User: What surface does this binder cover? The target is small ubiquitin-related modifier (SUMO), and the binder is a helical minibinder of 94 residues.

Target: MSDREVKPSTEDLGDKIKNEDIKLKVIGQDSSEIYFKVKMTTPLEKLKESYCERQGVPVNSLRFLFEGQRIADNHTPKELGMEEDDVIEVYWEQMGGHSAV

Starting binder: PDSEEEIQAKRMFRHTLERFYKFIRRFYYYLRLLRQYRGHPIAAEIRAAIRETYLKIIRTFGNLIHIPNKIAAARRKRRRRERQRRGRGGRRNN

The predicted pose of the binder on its target:
């Protein structure tokens, strides 16, 4: 059964995400989930900083991975091919380096 | 028994696989749409969407096949560390 009346629009072509926020899920090692809304063209540095602030840890104490690859501060969701509901996984850095003397 | 690294790697693999299937379904949807609109001016945009989706399929598949290799490398590094710790304590006389 085919529909000959189907007309594509910019909405059907997935064009809506160019300028809109997407929701990303950040999963910690304790399996906790925190959601962030980010623009497709905004560097993910802000997400990393906000997550670390919420956790009360230094910014450089955590690694953020997407599909097994590290997320650099200047990477954007668009460059990484991210979409709504994608998952970022967070790991502790293995170097240590704590304050508290 | 699964370590935290193995649990996280399995989750990462599952999420990547789900993305792969999502792009496959989208690819087929755009192919059907292109057949309906092949002579139409919008066909150029449909072809661009097909190409973009194909590139996401390729990237996601590449990531999918490399995740097990990273896990295996991490296991080898951990086993090497454990051997070094045991070797250091083996020179004991009674």
């Amino acid at each position: 059964m085919s529909d000959r009346e189907v007309k594509p629009s910019t909405e059907d072509l997935g064009d809506k995400i160019k300028n809109e926020d997407i929701k990303l899920k950040v999963i910690g090692q304790d399996s906790s989930e925190i959601y962030f809304k980010v623009k497709m063209t905004t560097p993910l540095e802000k997400l990393k900083e906000s997550y670390c602030e919420r956790q009360g840890v230094p910014v450089n104490s955590l690694r953020f991975l997407f599909e097994g690859q590290r997320i650099a501060d200047n990477h954007t969701p668009k460059e990484l091919g991210m979409e709504e509901d994608d998952v970022i996984e967070v790991y502790w850095e293995q170097m240590g380096g704590h304050s508290a003397v | 028994p699964d370590s935290e690294e193995e649990i996280q790697a399995k989750r990462m693999f599952r999420h990547t696989l789900e993305r792969f299937y999502k792009f496959i379904r989208r690819f087929y949807y755009y192919l059907r749409l292109l057949r309906q609109y092949r002579g139409h001016p919008i066909a150029a945009e449909i072809r661009a969407a097909i190409r973009e989706t194909y590139l996401k399929i390729i990237r996601t598949f590449g990531n999918l096949i490399h995740i097990p290799n990273k896990i295996a490398a991490a296991r080898r590094k951990r086993r090497r560390r454990e051997r070094q710790r045991r070797g250091r304590g083996g020179r004991r006389n009674n």

Model: It covers part of the target's beta sheet and the acidic loops beside it, and reaches the stretch near the N terminus. The structures and binding outcomes here are all computed predictions, with no experimental measurement behind them.

User: What happens when binder Lys77 changes to Arg?

Model: The change brings a predicted gain, and this design becomes the running best. Neither side chain at this helix 2 position keeps a lasting contact with the target. Elsewhere, binder Gln8 gains a hydrogen bond to the backbone of target Val90, and binder Thr60 settles against target Glu67, but the contacts do not explain how Arg77 would cause that.

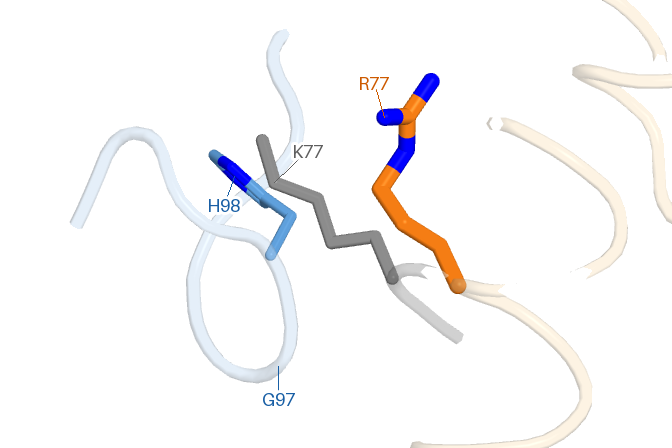
Lys77 to Arg, with the old binder overlaid on the new pose, the old side chain gray, the new one orange, and target Gly97 and His98 blue. The close-ups each come from a single predicted structure, whose polar contacts are dashed; the text follows the consensus of the predictions, so the two can differ.

User: With Arg77 kept, what about Arg19 to Lys?

Model: That is a large predicted loss. From helix 1, Arg19 lies against target Phe66, forms salt bridges with target Glu67 and Asp86, and hydrogen bonds to the backbone of target Gly81. With lysine, the binder has no reliable placement. The charge is unchanged, so the likely difference is arginine's broad guanidinium group, which can bond in several directions within one plane.

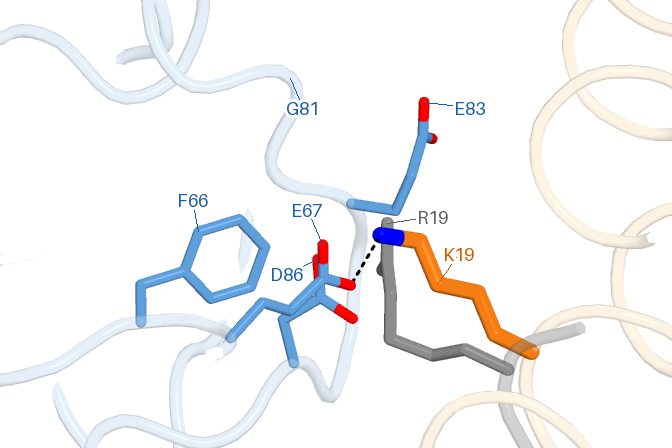
Arg19 to Lys, with target Phe66, Glu67, Gly81 and Asp86.

User: How does a design with Arg26 to Met and Tyr29 to Asp fare?

Model: It suffers a large predicted loss, and its pose is uncertain. Both positions are on helix 1, where Arg26 pairs with target Glu83 and Tyr29 has no steady partner on the target. Removing a positive charge and adding a negative one probably suits this acidic surface poorly, though the effects cannot be separated.

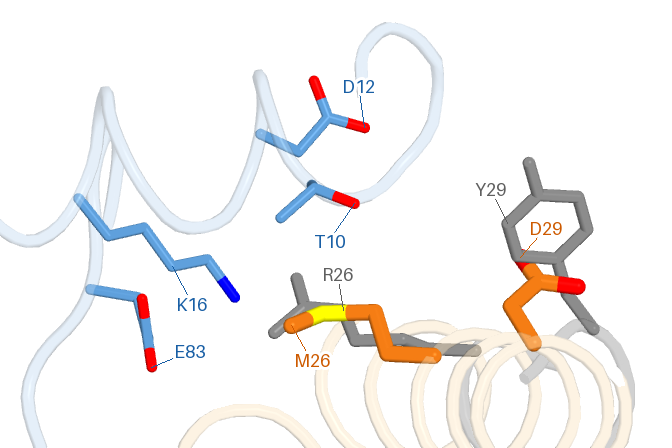
Arg26 to Met and Tyr29 to Asp, with target Thr10, Asp12, Lys16 and Glu83.

User: And Glu4 to Ile together with Ile42 to Ala?

Model: The pair gives a predicted gain, and both changes join the running best. On helix 1, Glu4 only grazes target Gln29, whereas Ile4 rests against it. On helix 2, Ile42 leans on target Pro8, while the smaller Ala42 just brushes target Val6. Better packing at position 4 or one less negative charge may help, but neither change can be credited alone.

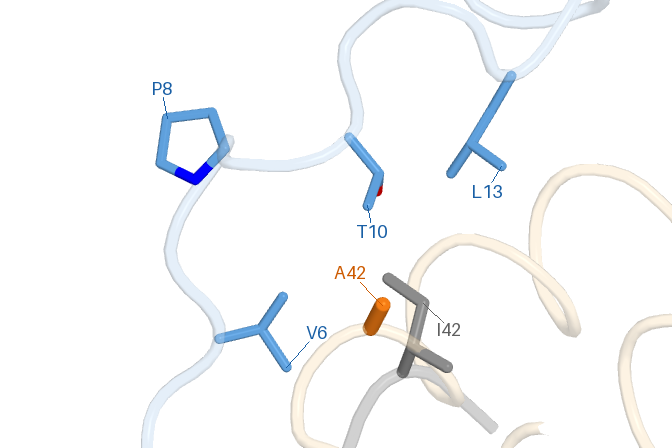
Ile42 to Ala, with target Val6, Pro8, Thr10 and Leu13.

User: What comes of Met12 to Gln with Lys56 to Asn?

Model: A large loss is predicted. Met12, on helix 1, nestles among target Leu65, Glu67, Gly68, Glu89 and Tyr91. Gln12 trades most of that packing for hydrogen bonds to Glu89 and the backbone of Glu67 and Gly68. On helix 2, Asn56 lacks the salt bridge from Lys56 to target Glu83 and hardly reaches target Gly81. The binder shifts, and its Gln8 and Thr60 lose hydrogen bonds. The new polar contacts apparently cannot repay these combined costs.

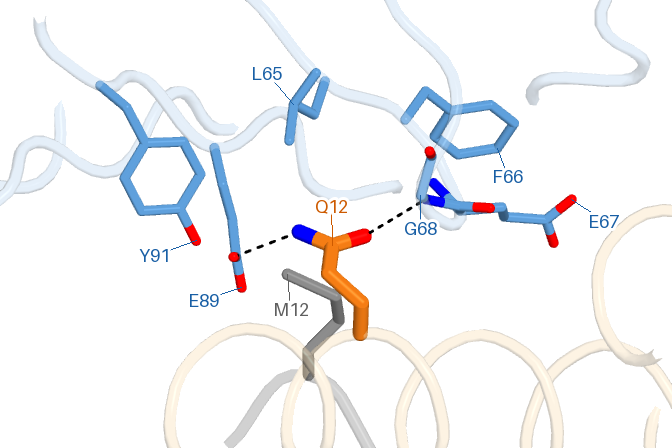
Met12 to Gln, with target Leu65, Glu67, Gly68, Glu89 and Tyr91.

User: What does Phe23 to Tyr do?

Model: It produces a large predicted loss. Phe23, on helix 1, sits against target Glu83, and the tyrosine design cannot be placed with confidence. Tyrosine adds only a hydroxyl, which may lack room or a bonding partner here, but the contacts do not settle the cause.

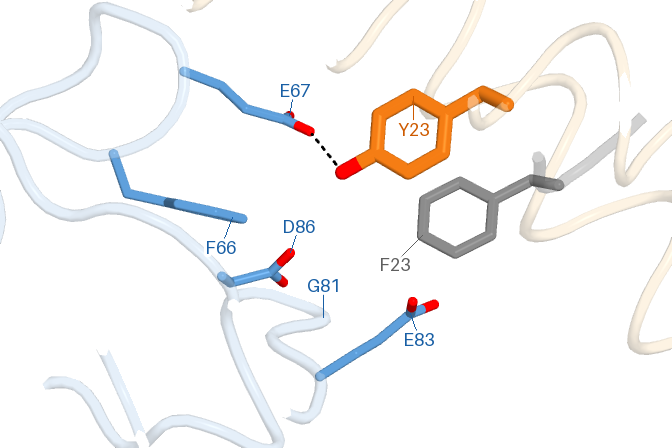
Phe23 to Tyr, with target Phe66, Glu67, Gly81, Glu83 and Asp86.

User: Suppose the changes are Arg59 to Trp and Thr60 to Lys?

Model: Together they cause a large predicted loss. In the running best, these helix 2 residues both engage the target: Arg59 touches Leu80 and hydrogen bonds to the backbone of Glu79, while Thr60 hydrogen bonds to Glu67. The new design has no dependable pose. A bulky ring and a longer side chain may fit badly here, and either could be responsible.

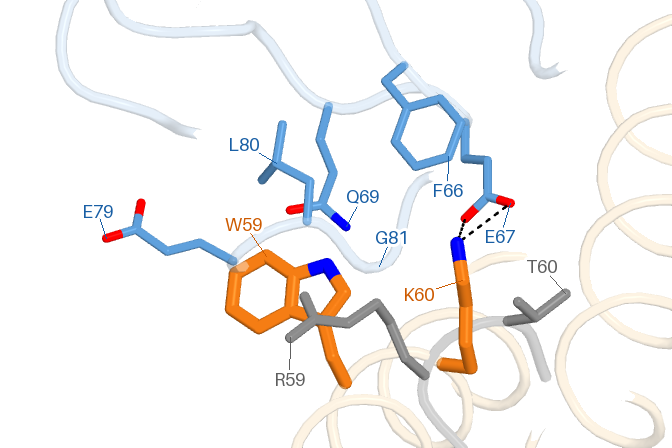
Arg59 to Trp and Thr60 to Lys, with target Glu67, Glu79 and Leu80.

User: How about Arg19 to Met?

Model: The predicted loss is large, and no convincing bound arrangement emerges. Methionine is long and flexible but neutral, so it cannot reproduce arginine's salt bridges to target Glu67 and Asp86. Length alone seems insufficient.

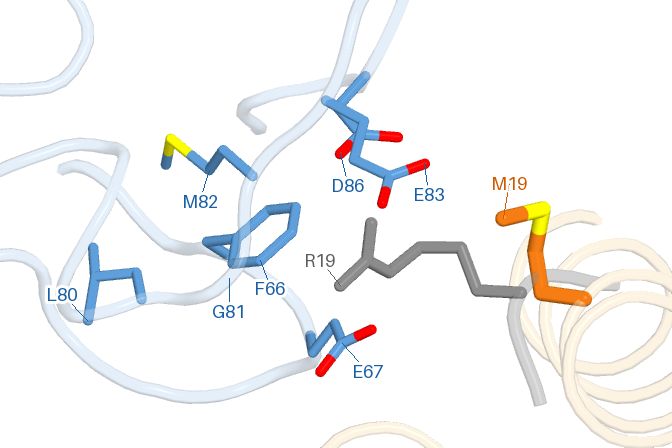
Arg19 to Met, overlaid on the earlier design's pose, with target Phe66, Glu67, Gly81 and Asp86.

User: What is the outcome of Gln8 to Glu?

Model: It comes out as a large predicted loss. Gln8, on helix 1, hydrogen bonds to target Gln29 and the backbone of target Val90, and lies against target Tyr91. Glu8 keeps the Gln29 bond and the Tyr91 contact but loses the backbone bond. Binder Met12 also loses touch with target Gly68, and binder Arg59 loses its bond to target Glu79. Glutamate probably suffers because it lacks the amide's hydrogen bond donor and puts a negative charge near target Glu89.

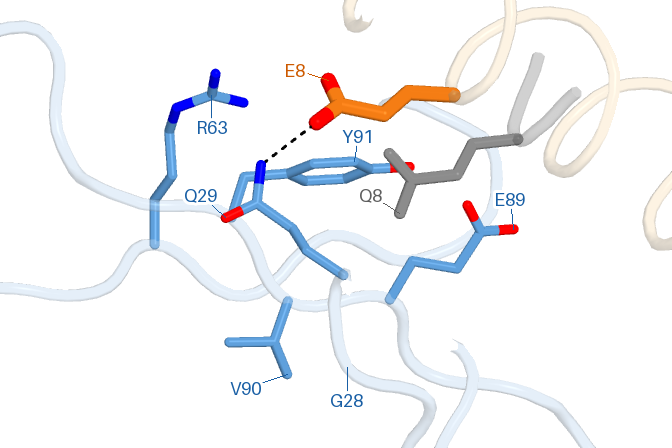
Gln8 to Glu, with target Gln29, Glu89, Val90 and Tyr91.

User: What does Arg19 to Lys do now that the running best carries Ile4 and Ala42?

Model: Again the result is a large predicted loss. This time Lys19 is modelled with salt bridges to target Glu67 and Asp86, but without arginine's contact with Phe66 or its bond to the Gly81 backbone. The binder moves, and its Gln8 gives up its bonds to target Gln29 and Val90 and its contact with Tyr91. New contacts, including a salt bridge from binder Arg11 to target Glu33, do not appear to compensate.

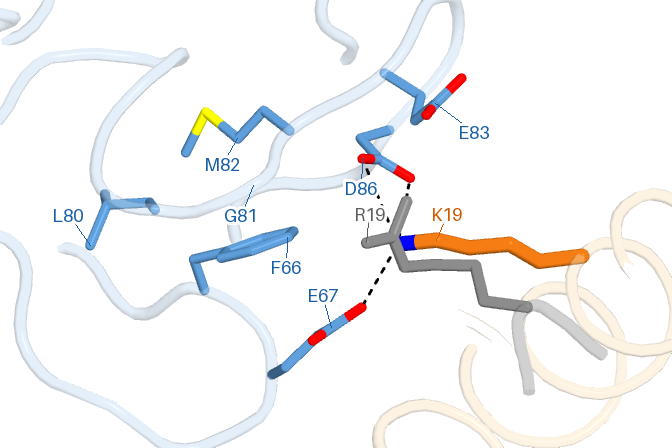
Arg19 to Lys, with target Phe66, Glu67, Gly81, Met82 and Asp86.

User: And Lys22 to Thr combined with Glu52 to Asp?

Model: This design shows a predicted loss. Lys22, on helix 1, forms a salt bridge with target Glu83, while Glu52, on helix 2, only skims target Asp15. Neither replacement stays in contact with the target. The missing salt bridge is the likelier cause, although the pairing leaves that unproven.

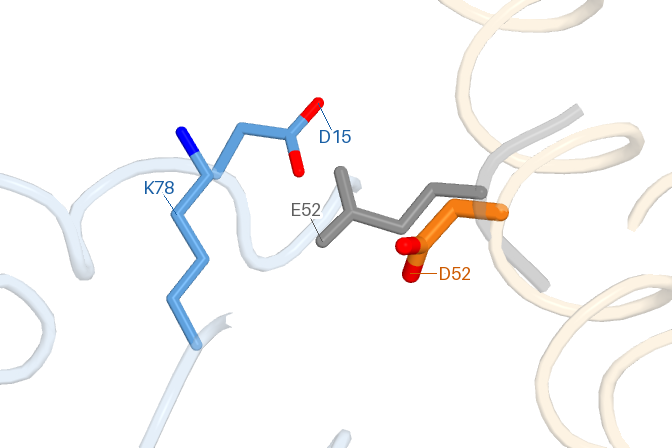
Glu52 to Asp, with target Asp15 and Lys78.

User: How does Arg26 to Lys compare with the running best?

Model: It registers a large predicted loss. Lys26 retains the salt bridge to target Glu83, and binder Asn63 even gains a hydrogen bond to target Gln69, so the contacts do not account for the result. Arginine's reach or bonding geometry may matter.

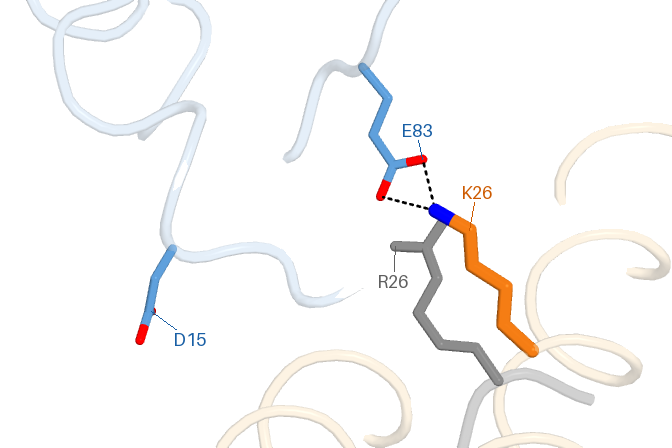
Arg26 to Lys, with target Asp15 and Glu83.

User: What about Arg19 to Ile?

Model: A large predicted loss follows, with the binder's position left unresolved. Isoleucine is short, branched and nonpolar, and presumably leaves target Glu67, Asp86 and the Gly81 backbone without the partner they have in arginine.

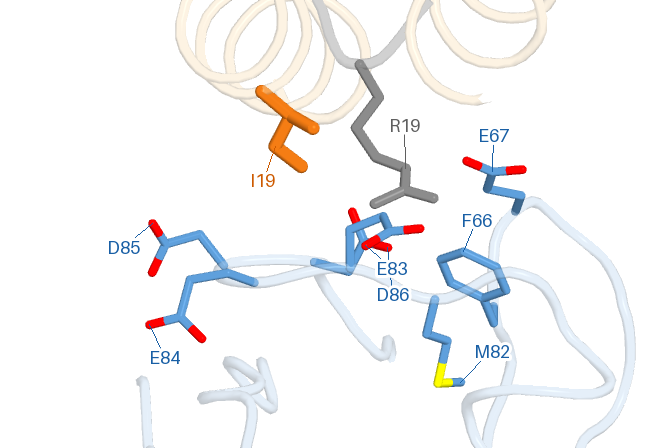
Arg19 to Ile, with target Phe66, Glu67, Glu83 and Asp86.

User: What happens with Ala44 to Val?

Model: Predicted binding is essentially unchanged, and the running best keeps Ala44. Neither residue at this helix 2 position makes a persistent target contact, which is probably why the extra bulk matters little.

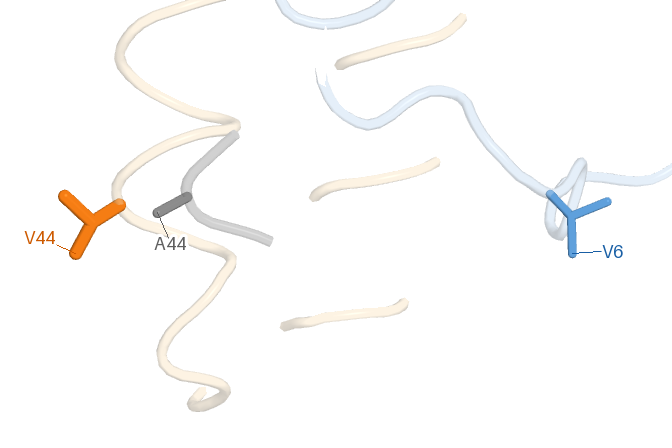
Ala44 to Val, with target Val6.

User: And Arg19 to Tyr?

Model: Tyrosine gives a large predicted loss and no trustworthy pose. Its ring can pack and its hydroxyl can hydrogen bond, but it offers no positive charge to target Glu67 and Asp86. Taken with lysine, methionine and isoleucine, this suggests the site needs arginine's charge and shape together.

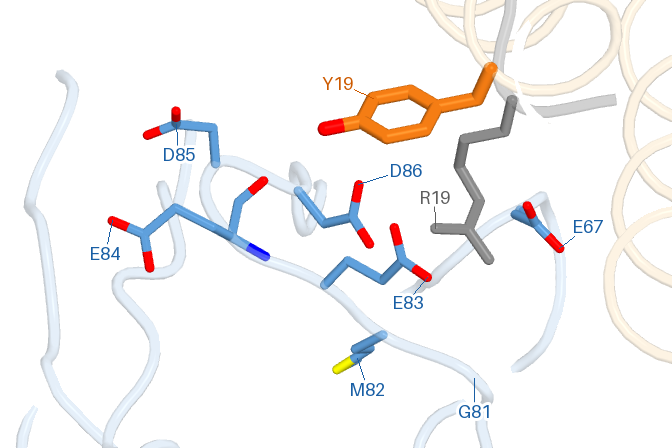
Arg19 to Tyr, overlaid on the earlier design's pose, with target Glu67, Gly81 and Asp86.

User: How does Lys70 to Met fare?

Model: It yields a predicted gain, so Met70 enters the running best. Both side chains reach from helix 2 to lie against target Gly68. Binder Asn63 gains a hydrogen bond to target Gln69, while binder Thr60 lets go of target Glu67 and binder Met12 of target Gly68. Methionine may suit the spot because it can cover a glycine without pulling a charged group out of water.

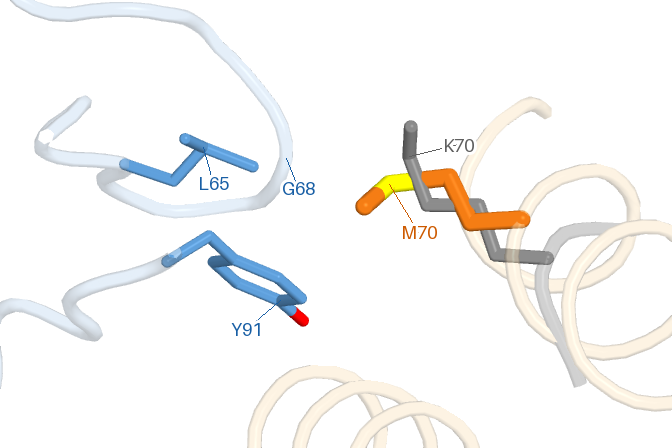
Lys70 to Met, with target Leu65, Gly68 and Tyr91.

User: On that design, what does Gln8 to Met do?

Model: It leads to a predicted loss. Met8 still touches target Gln29 and Tyr91, but cannot make glutamine's hydrogen bonds to target Gln29, Glu89 and the Val90 backbone. Binder Ile4 also slips off Gln29. As with glutamate, the result points to the value of the amide.

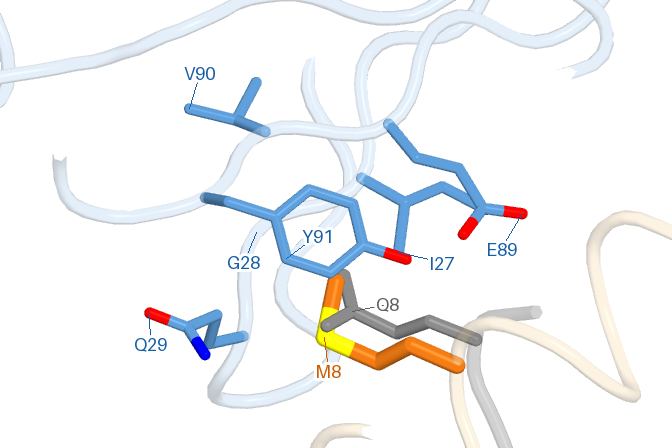
Gln8 to Met, with target Gln29, Glu89, Val90 and Tyr91.

User: What about Arg11 to Tyr with Arg77 to Thr?

Model: The prediction is a large loss. Arg11, on helix 1, lies across target Ile27 and forms a salt bridge with target Glu89, whereas Tyr11 scarcely meets Glu89. Binder Gln8 loses its bond to Glu89 too, though binder Met12 regains target Gly68. Thr77, like Arg77, has no steady target contact. The lost salt bridge is a plausible cause, but Lys77 to Arg matters without any such contact, so Thr77 may share the blame.

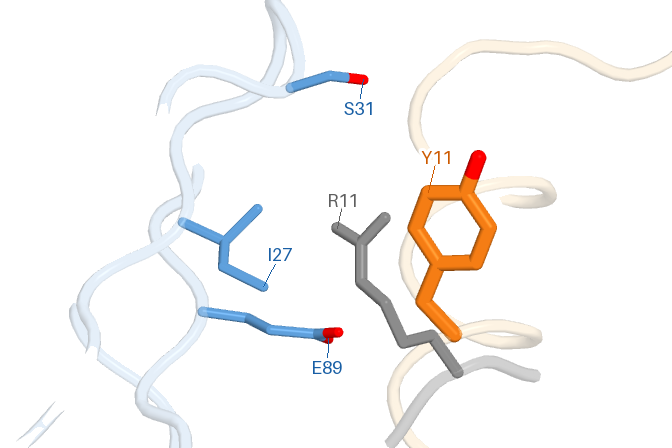
Arg11 to Tyr, with target Ile27, Ser31 and Glu89.

User: Which design is best overall, and what does this target want from a binder?

Model: The best carries Glu4 to Ile, Ile42 to Ala, Lys70 to Met and Lys77 to Arg. It shows a large predicted gain over the start, with a confidently modelled interface.

Its sequence: PDSIEEIQAKRMFRHTLERFYKFIRRFYYYLRLLRQYRGHPAAAEIRAAIRETYLKIIRTFGNLIHIPNMIAAARRRRRRRERQRRGRGGRRNN

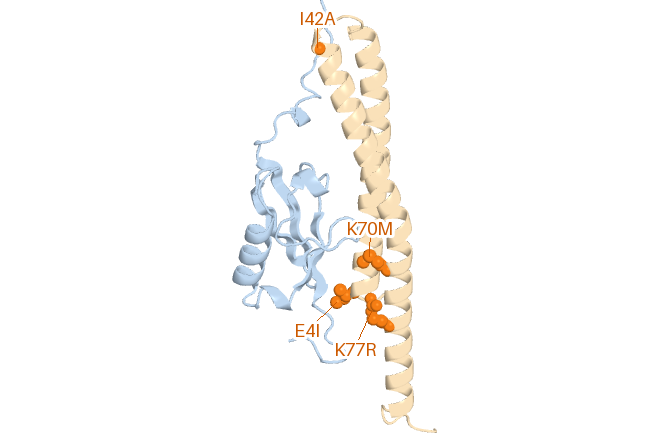
The whole final complex, with the target pale blue, the binder pale orange and the side chains that differ from the start as orange spheres.

The predictions favor positive side chains facing the target's acidic loops. The clearest case is binder Arg19, which links target Glu67, Asp86 and the Gly81 backbone. Around target Glu83, they favor binder Arg26 over lysine and Phe23 over tyrosine. Binder Lys22 and Lys56 pair with that glutamate too, though their support comes only from paired changes.

Along the target's sheet, they favor the amide of binder Gln8 and, again from paired changes, nonpolar Met12 and positive Arg11. Binder Met70 is preferred to lysine over target Gly68, Ile4 and Ala42 are favored together, and Arg77 is favored for reasons the contacts leave open.

The changes to avoid, by these predictions, are removing positive charges that meet the target's acids, placing a negative charge beside target Glu89, and replacing hydrogen bonding side chains at binder positions 8 and 19 with nonpolar ones. Even lysine is a poor substitute for arginine at binder positions 19 and 26, where keeping the salt bridges does not preserve predicted binding.